# Fitting a nanobody to a Clostridium ribosomal protein

How does a binder cover a surface that is both oily and charged? This site, on a predicted ribosomal protein from Clostridium, mixes aromatic and aliphatic side chains with lysines and amides, which are costly to shield from water unless they find new partners. All structures and binding outcomes described here were computed, and none was measured.

Target sequence: MKNKFLGFIGLIKRAGKLLEGYNICEEKIKKNKVYFIVMCHDISENTWNKFLNYSNKYKIPIAKLSYSKEELGNAIGTKEIKVVGVADKNMGKKLYDLWQKEEKL

Starting nanobody: EVQLVESGGGVVQPGRSLRLSCAASEFTLSINFISWVRQAPGKGLEWIGDIYIGGITNYNPSLKSLVTISRDDSTNTLYLQMNSLRAEDTAIYYCAKEDVPFGRGFDLWGKGTLVTVSS

Predicted complex (target, then binder):
Amino acid sequence: MKNKFLGFIGLIKRAGKLLEGYNICEEKIKKNKVYFIVMCHDISENTWNKFLNYSNKYKIPIAKLSYSKEELGNAIGTKEIKVVGVADKNMGKKLYDLWQKEEKL
Amino acid sequence: EVQLVESGGGVVQPGRSLRLSCAASEFTLSINFISWVRQAPGKGLEWIGDIYIGGITNYNPSLKSLVTISRDDSTNTLYLQMNSLRAEDTAIYYCAKEDVPFGRGFDLWGKGTLVTVSS
Repeated sequence: MKNKFLGFIGLIKRAGKLLEGYNICEEKIKKNKVYFIVMCHDISENTWNKFLNYSNKYKIPIAKLSYSKEELGNAIGTKEIKVVGVADKNMGKKLYDLWQKEEKL
Repeated sequence: EVQLVESGGGVVQPGRSLRLSCAASEFTLSINFISWVRQAPGKGLEWIGDIYIGGITNYNPSLKSLVTISRDDSTNTLYLQMNSLRAEDTAIYYCAKEDVPFGRGFDLWGKGTLVTVSS
């Protein structure tokens, strides 16, 4: 598999544990039902800052990816997506660990 | 390997300043919640402060006026600036990675760097 990170996001979706889009991620983070939020490279500054504030308030890690909204969307079978969240603790941990490996360069 | 390594400790005179460093290997500091913690001889651990994603810092209120935490993302290094050092600041200083929300407490510690404040 060429990209373990994006492939694992696809697996999270198939498991029914992926939160897709701004509104559902915002709703679930306020309920402490989110373990990791990732955003595409071309996310707006306003959206990034909004989730950064949630990250600090609820201690939920967030990441801005090097992938475009189209690349992230393609990983989950959609045309594009800007924000996804992980609703499962263990899958969130694994995706987070994959993210850290990708960023150690 | 995944690790944190502190440096910059040593013997300093009271009233002086000192900057400690914490270098991270094989993981990215800027997407983690990282703390500075110290332990004076014969005492428990004392939380100094932390730095969150986006560079937002939080401090122990009793130390807030004496310390500054910063991070250089390009070198993946965390700093602790300490000013107006006193004998009671003698301690081993650690940086530590929080495991929130996946676990509780700190899941990675450095070996520490000793700061001795002495004439």

Numbering runs sequentially along each chain, without an antibody scheme. Every mutation was in the nanobody, and each mutant was built from and compared with the best design so far.

## The three binding loops

The first mutant combined isoleucine 31 to threonine with asparagine 58 to threonine. In CDR1, Ile31 lay against target Trp99 and hydrogen-bonded through its backbone to target Tyr96, while Asn58 in CDR2 had no stable partner. The pair was predicted to impair binding severely. No reliable pose emerged, so lost hydrophobic packing is only a possible cause.

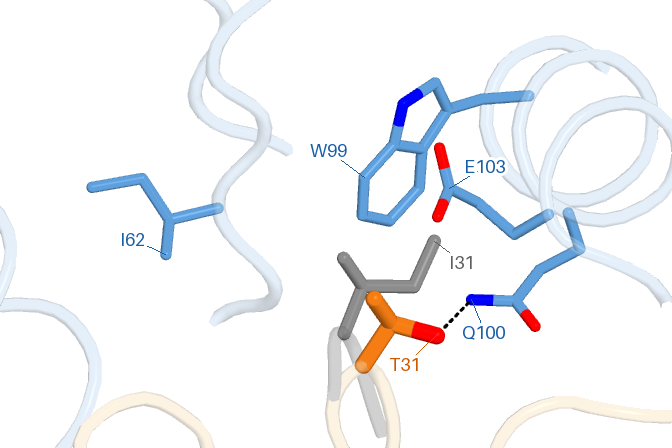
Isoleucine 31 (gray, old) to threonine (orange, new), with target Trp99, Gln100 and Glu103 in blue. Throughout, dashed lines are the polar contacts of just the one model drawn; the discussion ignores those that don't recur across predictions.

Next came isoleucine 31 to leucine and isoleucine 53 to leucine. Ile31 adjoined target Tyr96 and Trp99, and Ile53 in CDR2 covered target Leu52, Pro61 and Ile62. Predicted binding hardly changed, and the isoleucines stayed. Leu31 met target Glu103, while Leu53 touched target Trp48, Leu52 and Ile62 and made a backbone hydrogen bond to target Asn56, apparently an even trade.

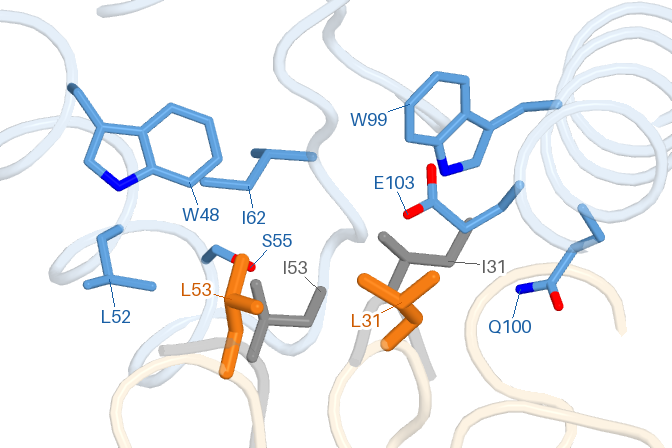
Isoleucines 31 and 53 to leucine, with target Trp48, Leu52, Trp99 and Glu103.

In CDR3, lysine 97 to arginine accompanied phenylalanine 102 to aspartate. Lys97 grazed target Tyr96 and Gln100, whereas Phe102 nestled among target Tyr35, Pro61, Gly92, Lys93 and Tyr96. These mutations were expected to hurt and were dropped. The mutant could not be placed confidently, perhaps because a carboxylate suits that largely nonpolar pocket poorly.

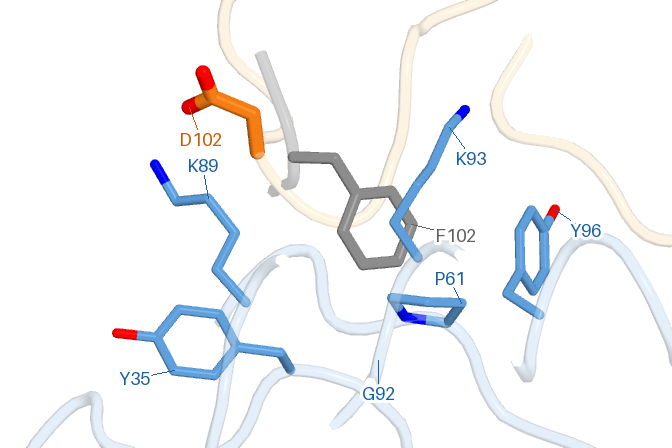
Phenylalanine 102 to aspartate, with target Tyr35, Pro61, Lys93 and Tyr96.

Phenylalanine 27 to threonine was paired with proline 101 to glutamate. Phe27 in CDR1 brushed target Lys104, and Pro101 in CDR3 rested on target Tyr35, Ile60 and Pro61. Binding was predicted to be greatly impaired, so the starting design remained. There was no dependable pose; burying a charge or losing the ring could each have contributed.

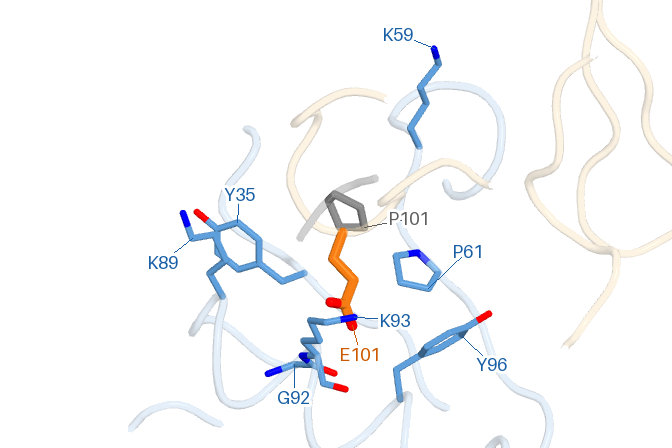
Proline 101 to glutamate, with target Tyr35, Lys59 and Pro61.

## The target's last helix and the neighboring loop

Another mutant carried phenylalanine 27 to isoleucine and aspartate 99 to glutamate. Phe27 skimmed target Lys104, and Asp99 in CDR3 formed a salt bridge with target Lys93. The combination was predicted to improve binding and became the best design so far. Ile27 just reached target Gln100, Glu99 had no lasting partner, and the nanobody's framework residue Asn76 now met target Leu105. With a salt bridge lost, these contacts do not readily explain the gain.

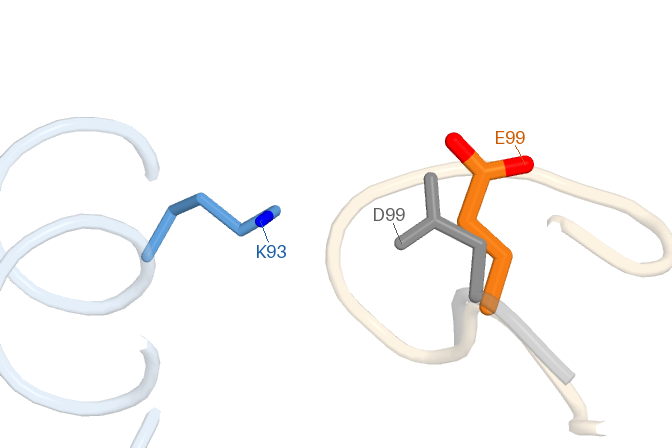
Aspartate 99 to glutamate, with target Lys93.

Threonine 28 to asparagine changed a CDR1 residue that hydrogen-bonded to the backbone of target Glu103. This was expected to help, and it was carried forward. Asn28 preserved the bond and also leaned on target Leu105, suggesting that the amide fitted the end of the helix better.

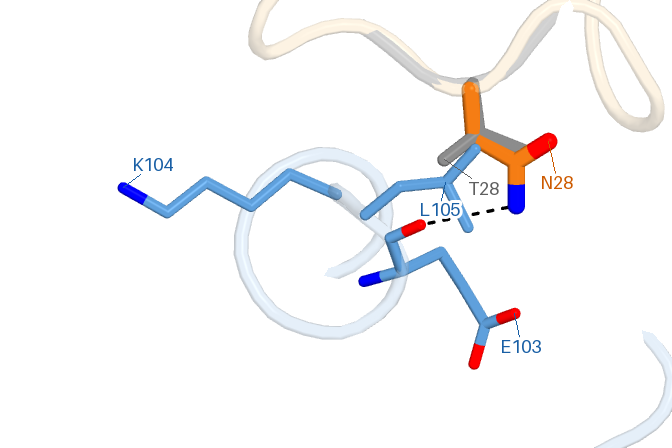
Threonine 28 to asparagine, with target Glu103, Lys104 and Leu105.

Proline 101 to valine replaced a ring that lay on target Tyr35 and Pro61. The prediction was essentially unchanged, so proline stayed. Valine touched the same residues, although neighboring Val100 lost target Lys59. One compact nonpolar residue apparently served as well as the other here.

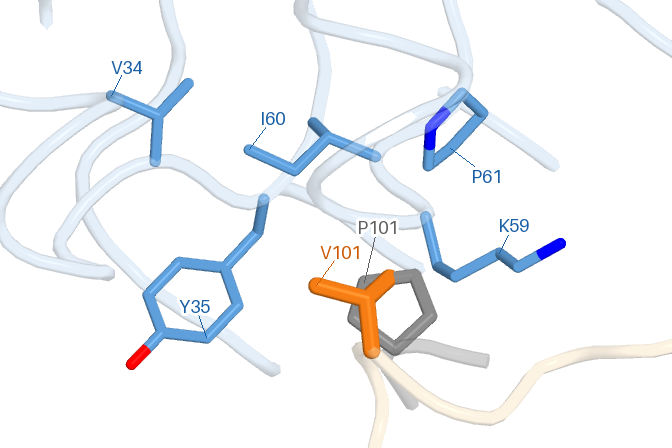
Proline 101 to valine, with target Tyr35, Lys59 and Pro61.

Isoleucine 27 to phenylalanine restored the starting residue where Ile27 now had no persistent target contact. The reversal was predicted to impair binding and was set aside. Phe27 grazed target Lys104, and nanobody Ile31 gained contact with target Gln100. Neither explains why this design favored isoleucine.

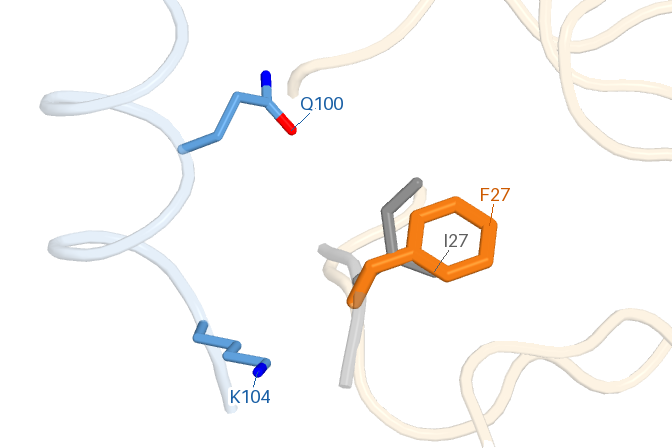
Isoleucine 27 to phenylalanine, with target Gln100 and Lys104.

## The aromatic contacts of CDR2 and CDR3

Glutamate 26 to tyrosine came with tyrosine 52 to leucine. Glu26 in CDR1 scarcely reached target Lys104. Tyr52 in CDR2 lay along target Leu52, Ser55 and Asn56, hydrogen-bonding to that serine and to the backbone of target Ile62. The pair was expected to hurt and was not kept. Tyr26 remained peripheral, the new leucine touched target Asn56 and Lys59, and nanobody Asn58 lost its bond to target Asn56. Removal of the Tyr52 hydroxyl is a plausible cause, though it was not tested alone.

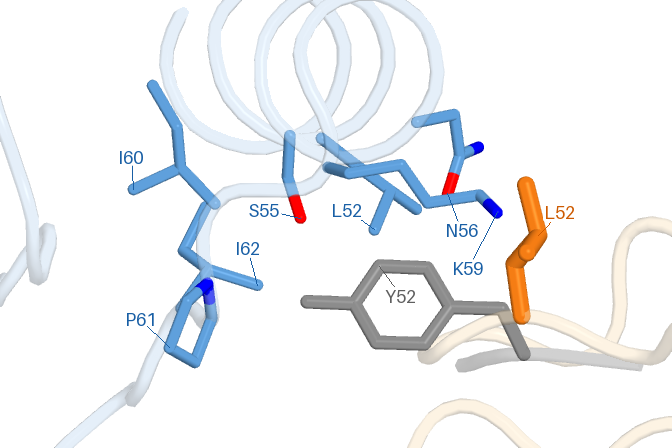
Tyrosine 52 to leucine, with target Ser55, Asn56, Lys59 and Ile62.

Tyrosine 52 to histidine and phenylalanine 102 to leucine altered both the ring bonded to target Ser55 and Ile62 and the ring between target Tyr35 and Tyr96. Predicted binding stayed about level, and neither was adopted. The pose shifted: His52 hydrogen-bonded to target Asn56, Leu102 met target Lys89 and Lys93, and nanobody Asp50 lost its salt bridge to target Lys59. New contacts, including a backbone bond from Ile31 to target Tyr96, may have compensated.

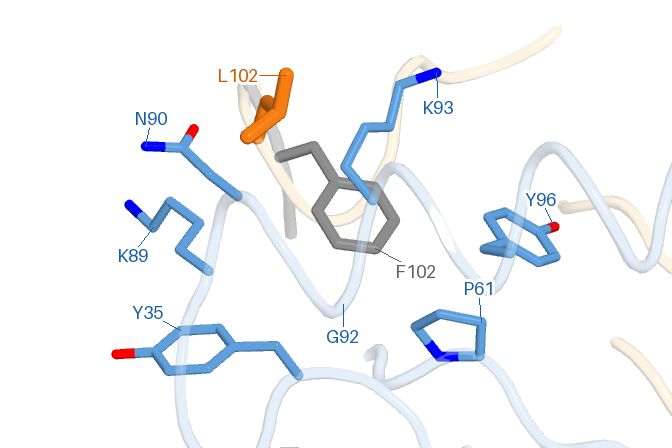
Phenylalanine 102 to leucine, with target Tyr35, Lys89, Lys93 and Tyr96.

## CDR3 and the target's lysines

Glycine 54 to alanine was combined with proline 101 to valine. Gly54 in CDR2 had no regular partner, and Pro101 still sat on target Tyr35 and Pro61. Together they were predicted to improve binding, and both were kept. Ala54 lightly touched target Leu52, and Val101 retained proline's partners. Nanobody Glu99 formed a salt bridge with target Lys93 and met target Tyr96, though it also approached the like-charged target Asp97. Since valine alone had been neutral, alanine probably contributed, by itself or in concert with it.

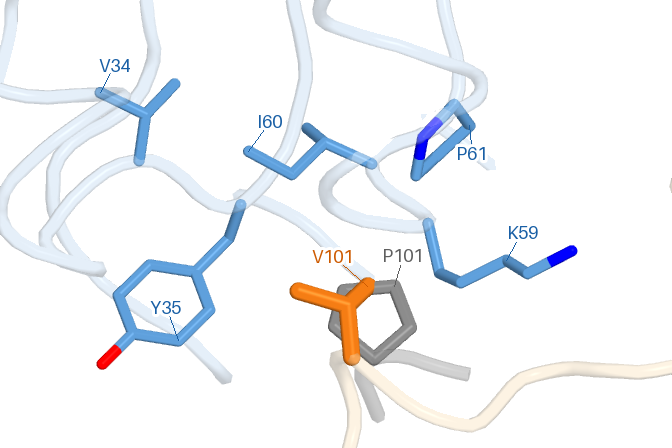
Proline 101 to valine, with target Val34, Tyr35 and Pro61.

Isoleucine 27 to phenylalanine was then tried alongside arginine 104 to proline. Ile27 lacked a steady partner, while Arg104 in CDR3 pressed against target Lys93, another positive charge. The mutations were expected to help, making this the best design so far. Phe27 brushed target Lys104, and Pro104 made no consistent contact. Val100 regained target Lys59, and Val101 bonded to it backbone to backbone, while Glu99 lost its target contacts. Because phenylalanine alone had been unfavorable earlier, relief of repulsion or reshaping of CDR3 by proline seems the likelier explanation.

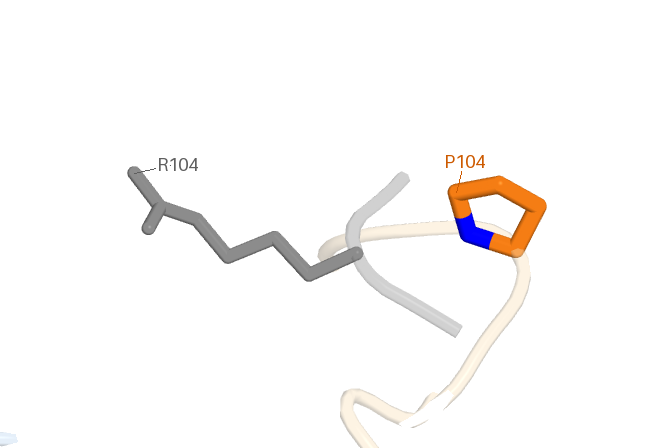
Arginine 104 to proline, with the old binder laid onto the new pose and no target residue near enough to draw.

Asparagine 28 to glutamine and valine 100 to tyrosine enlarged two side chains. Asn28 by now only skimmed target Glu103, and Val100 rested on target Lys59 and Pro61. Predicted to impair binding, the pair was discarded. Gln28 grazed target Glu103 and Lys104. Tyr100 added target Ile60 and Tyr96 to valine's partners, but Tyr52 lost its bond to the backbone of target Ile62. Extra bulk may have disturbed the fit elsewhere.

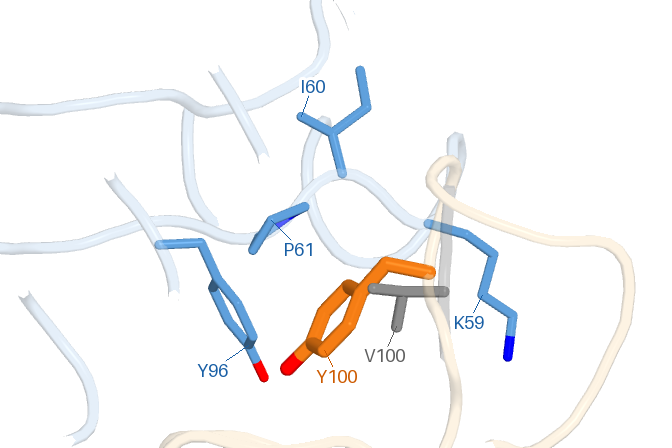
Valine 100 to tyrosine, with target Lys59, Ile60, Pro61 and Tyr96.

Valine 101 to proline reverted a residue that touched target Tyr35 and bonded to the backbone of target Lys59. The change was expected to hurt, so valine stayed. Proline contacted target Tyr35 and Pro61 without that bond, possibly because it has no backbone NH and restricts the loop. The bond had been absent when the two residues tied earlier, which could explain why the preference depended on context.

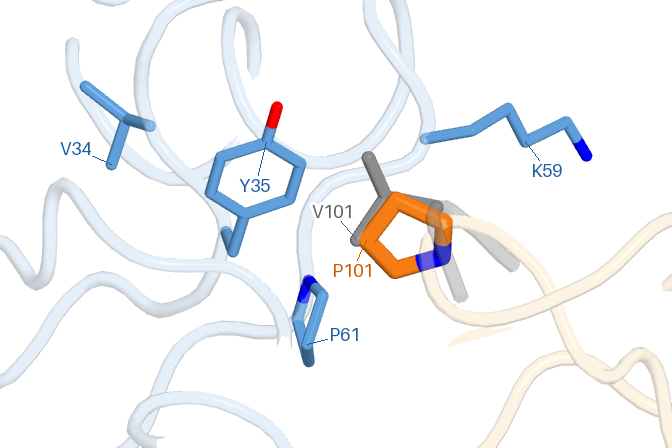
Valine 101 to proline, with target Tyr35, Lys59 and Pro61.

## The rim and center of the interface

Glutamate 26 to glycine removed a side chain in marginal contact with target Lys104. It made no appreciable difference to predicted binding, and glutamate was retained. Gly26 was similarly marginal, suggesting that the opposite charges had contributed little at this rim.

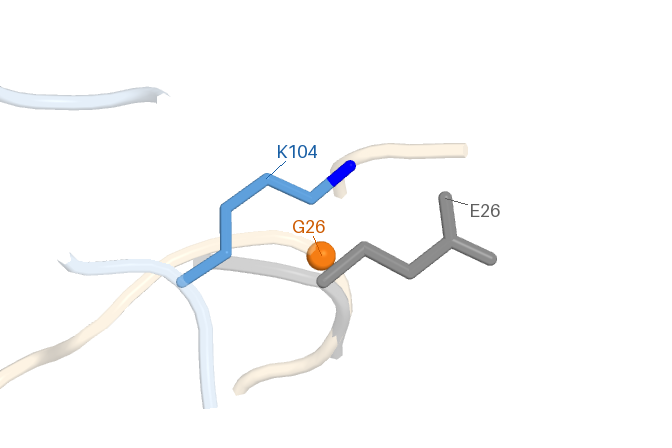
Glutamate 26 to glycine, with target Lys104.

Isoleucine 56 to asparagine was joined by valine 100 to glutamate. Ile56 in CDR2 covered target Leu52 and Asn56, and Val100 lay against target Lys59 and Pro61. The pair was expected to hurt badly and was rejected. No trustworthy pose was found, but making two packing residues polar may have cost more than any attraction to the lysine could repay.

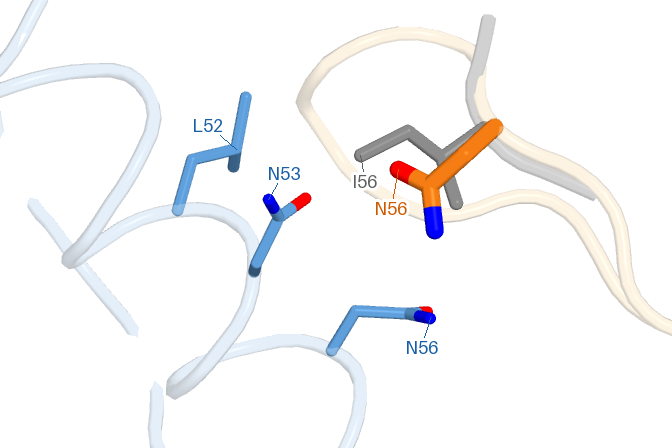
Isoleucine 56 to asparagine, with the mutant laid onto the earlier design's pose beside target Leu52, Asn53 and Asn56.

Glutamate 98 to glutamine neutralized a CDR3 residue that formed a salt bridge with target Lys59. This was predicted to impair binding, and glutamate stayed. Gln98 barely reached the lysine, nanobody Val100 and Val101 lost their hold on it, and Lys97 lost its hydrogen bond to target Tyr96. Despite a few new contacts elsewhere, the loop seemed to need the salt bridge to sit well.

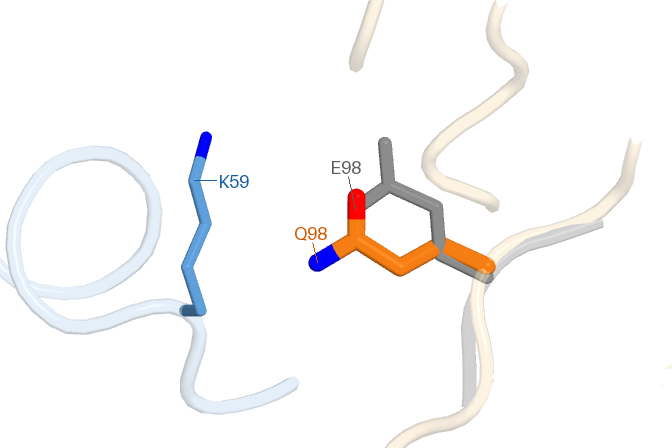
Glutamate 98 to glutamine, with target Lys59.

Phenylalanine 27 to arginine replaced the CDR1 ring that grazed target Lys104. The prediction was a large impairment of binding, and the mutation was dropped. Arg27 lightly touched target Glu103, Lys104 and Leu105, while Lys97 lost its bond to target Tyr96. These changes hardly explain so large an effect. Position 27 may support the loop's own fold, which would fit the acceptance of isoleucine and phenylalanine in different contexts and the poor showing of the threonine-containing mutant.

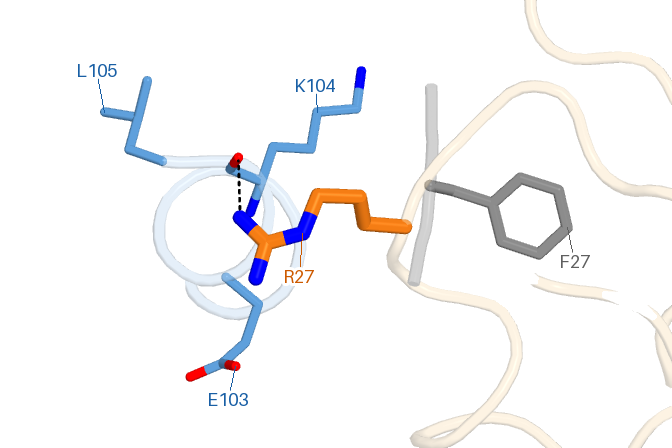
Phenylalanine 27 to arginine, with target Glu103, Lys104 and Leu105.

## The interface as a whole

The best design overall carried threonine 28 to asparagine, glycine 54 to alanine, aspartate 99 to glutamate, proline 101 to valine and arginine 104 to proline. Together these were predicted to improve binding greatly over the start, and the interface was modelled with confidence.

Final nanobody: EVQLVESGGGVVQPGRSLRLSCAASEFNLSINFISWVRQAPGKGLEWIGDIYIAGITNYNPSLKSLVTISRDDSTNTLYLQMNSLRAEDTAIYYCAKEEVVFGPGFDLWGKGTLVTVSS

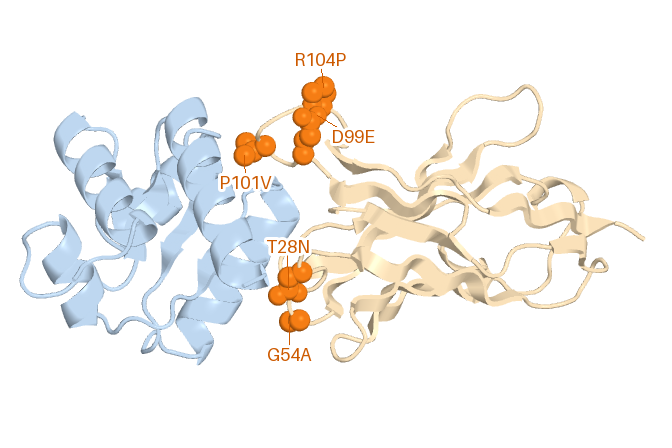
The final complex, with the target pale blue, the nanobody pale orange and side chains that differ from the start as orange spheres.

The predictions favored a binder that surrounded target Lys59, with acidic side chains at 50 and 98, compact nonpolar packing at 100 and a backbone hydrogen bond from Val101. In CDR2, Tyr52 supplied both a ring and hydrogen bonds, Ile53 and Ile56 covered target Leu52, and Asn58 bonded to target Asn56. Phe102 filled the pocket between target Tyr35 and Tyr96, although histidine at 52 with leucine at 102 was tolerated in a shifted pose. Nonpolar Ile31 and Phe33 added packing, while polar Asn32 and Lys97 bonded to target Tyr96.

The predictions also favored a hydrophobic residue at nanobody position 27 and, less certainly, keeping positive charge away from target Lys93. They disfavored neutralizing Glu98, as well as the paired mutations that put tyrosine at 100 or an acid at 100, 101 or 102. On this lysine-rich surface, negative charge appeared useful where it formed a well-placed salt bridge, and best avoided where it replaced nonpolar packing.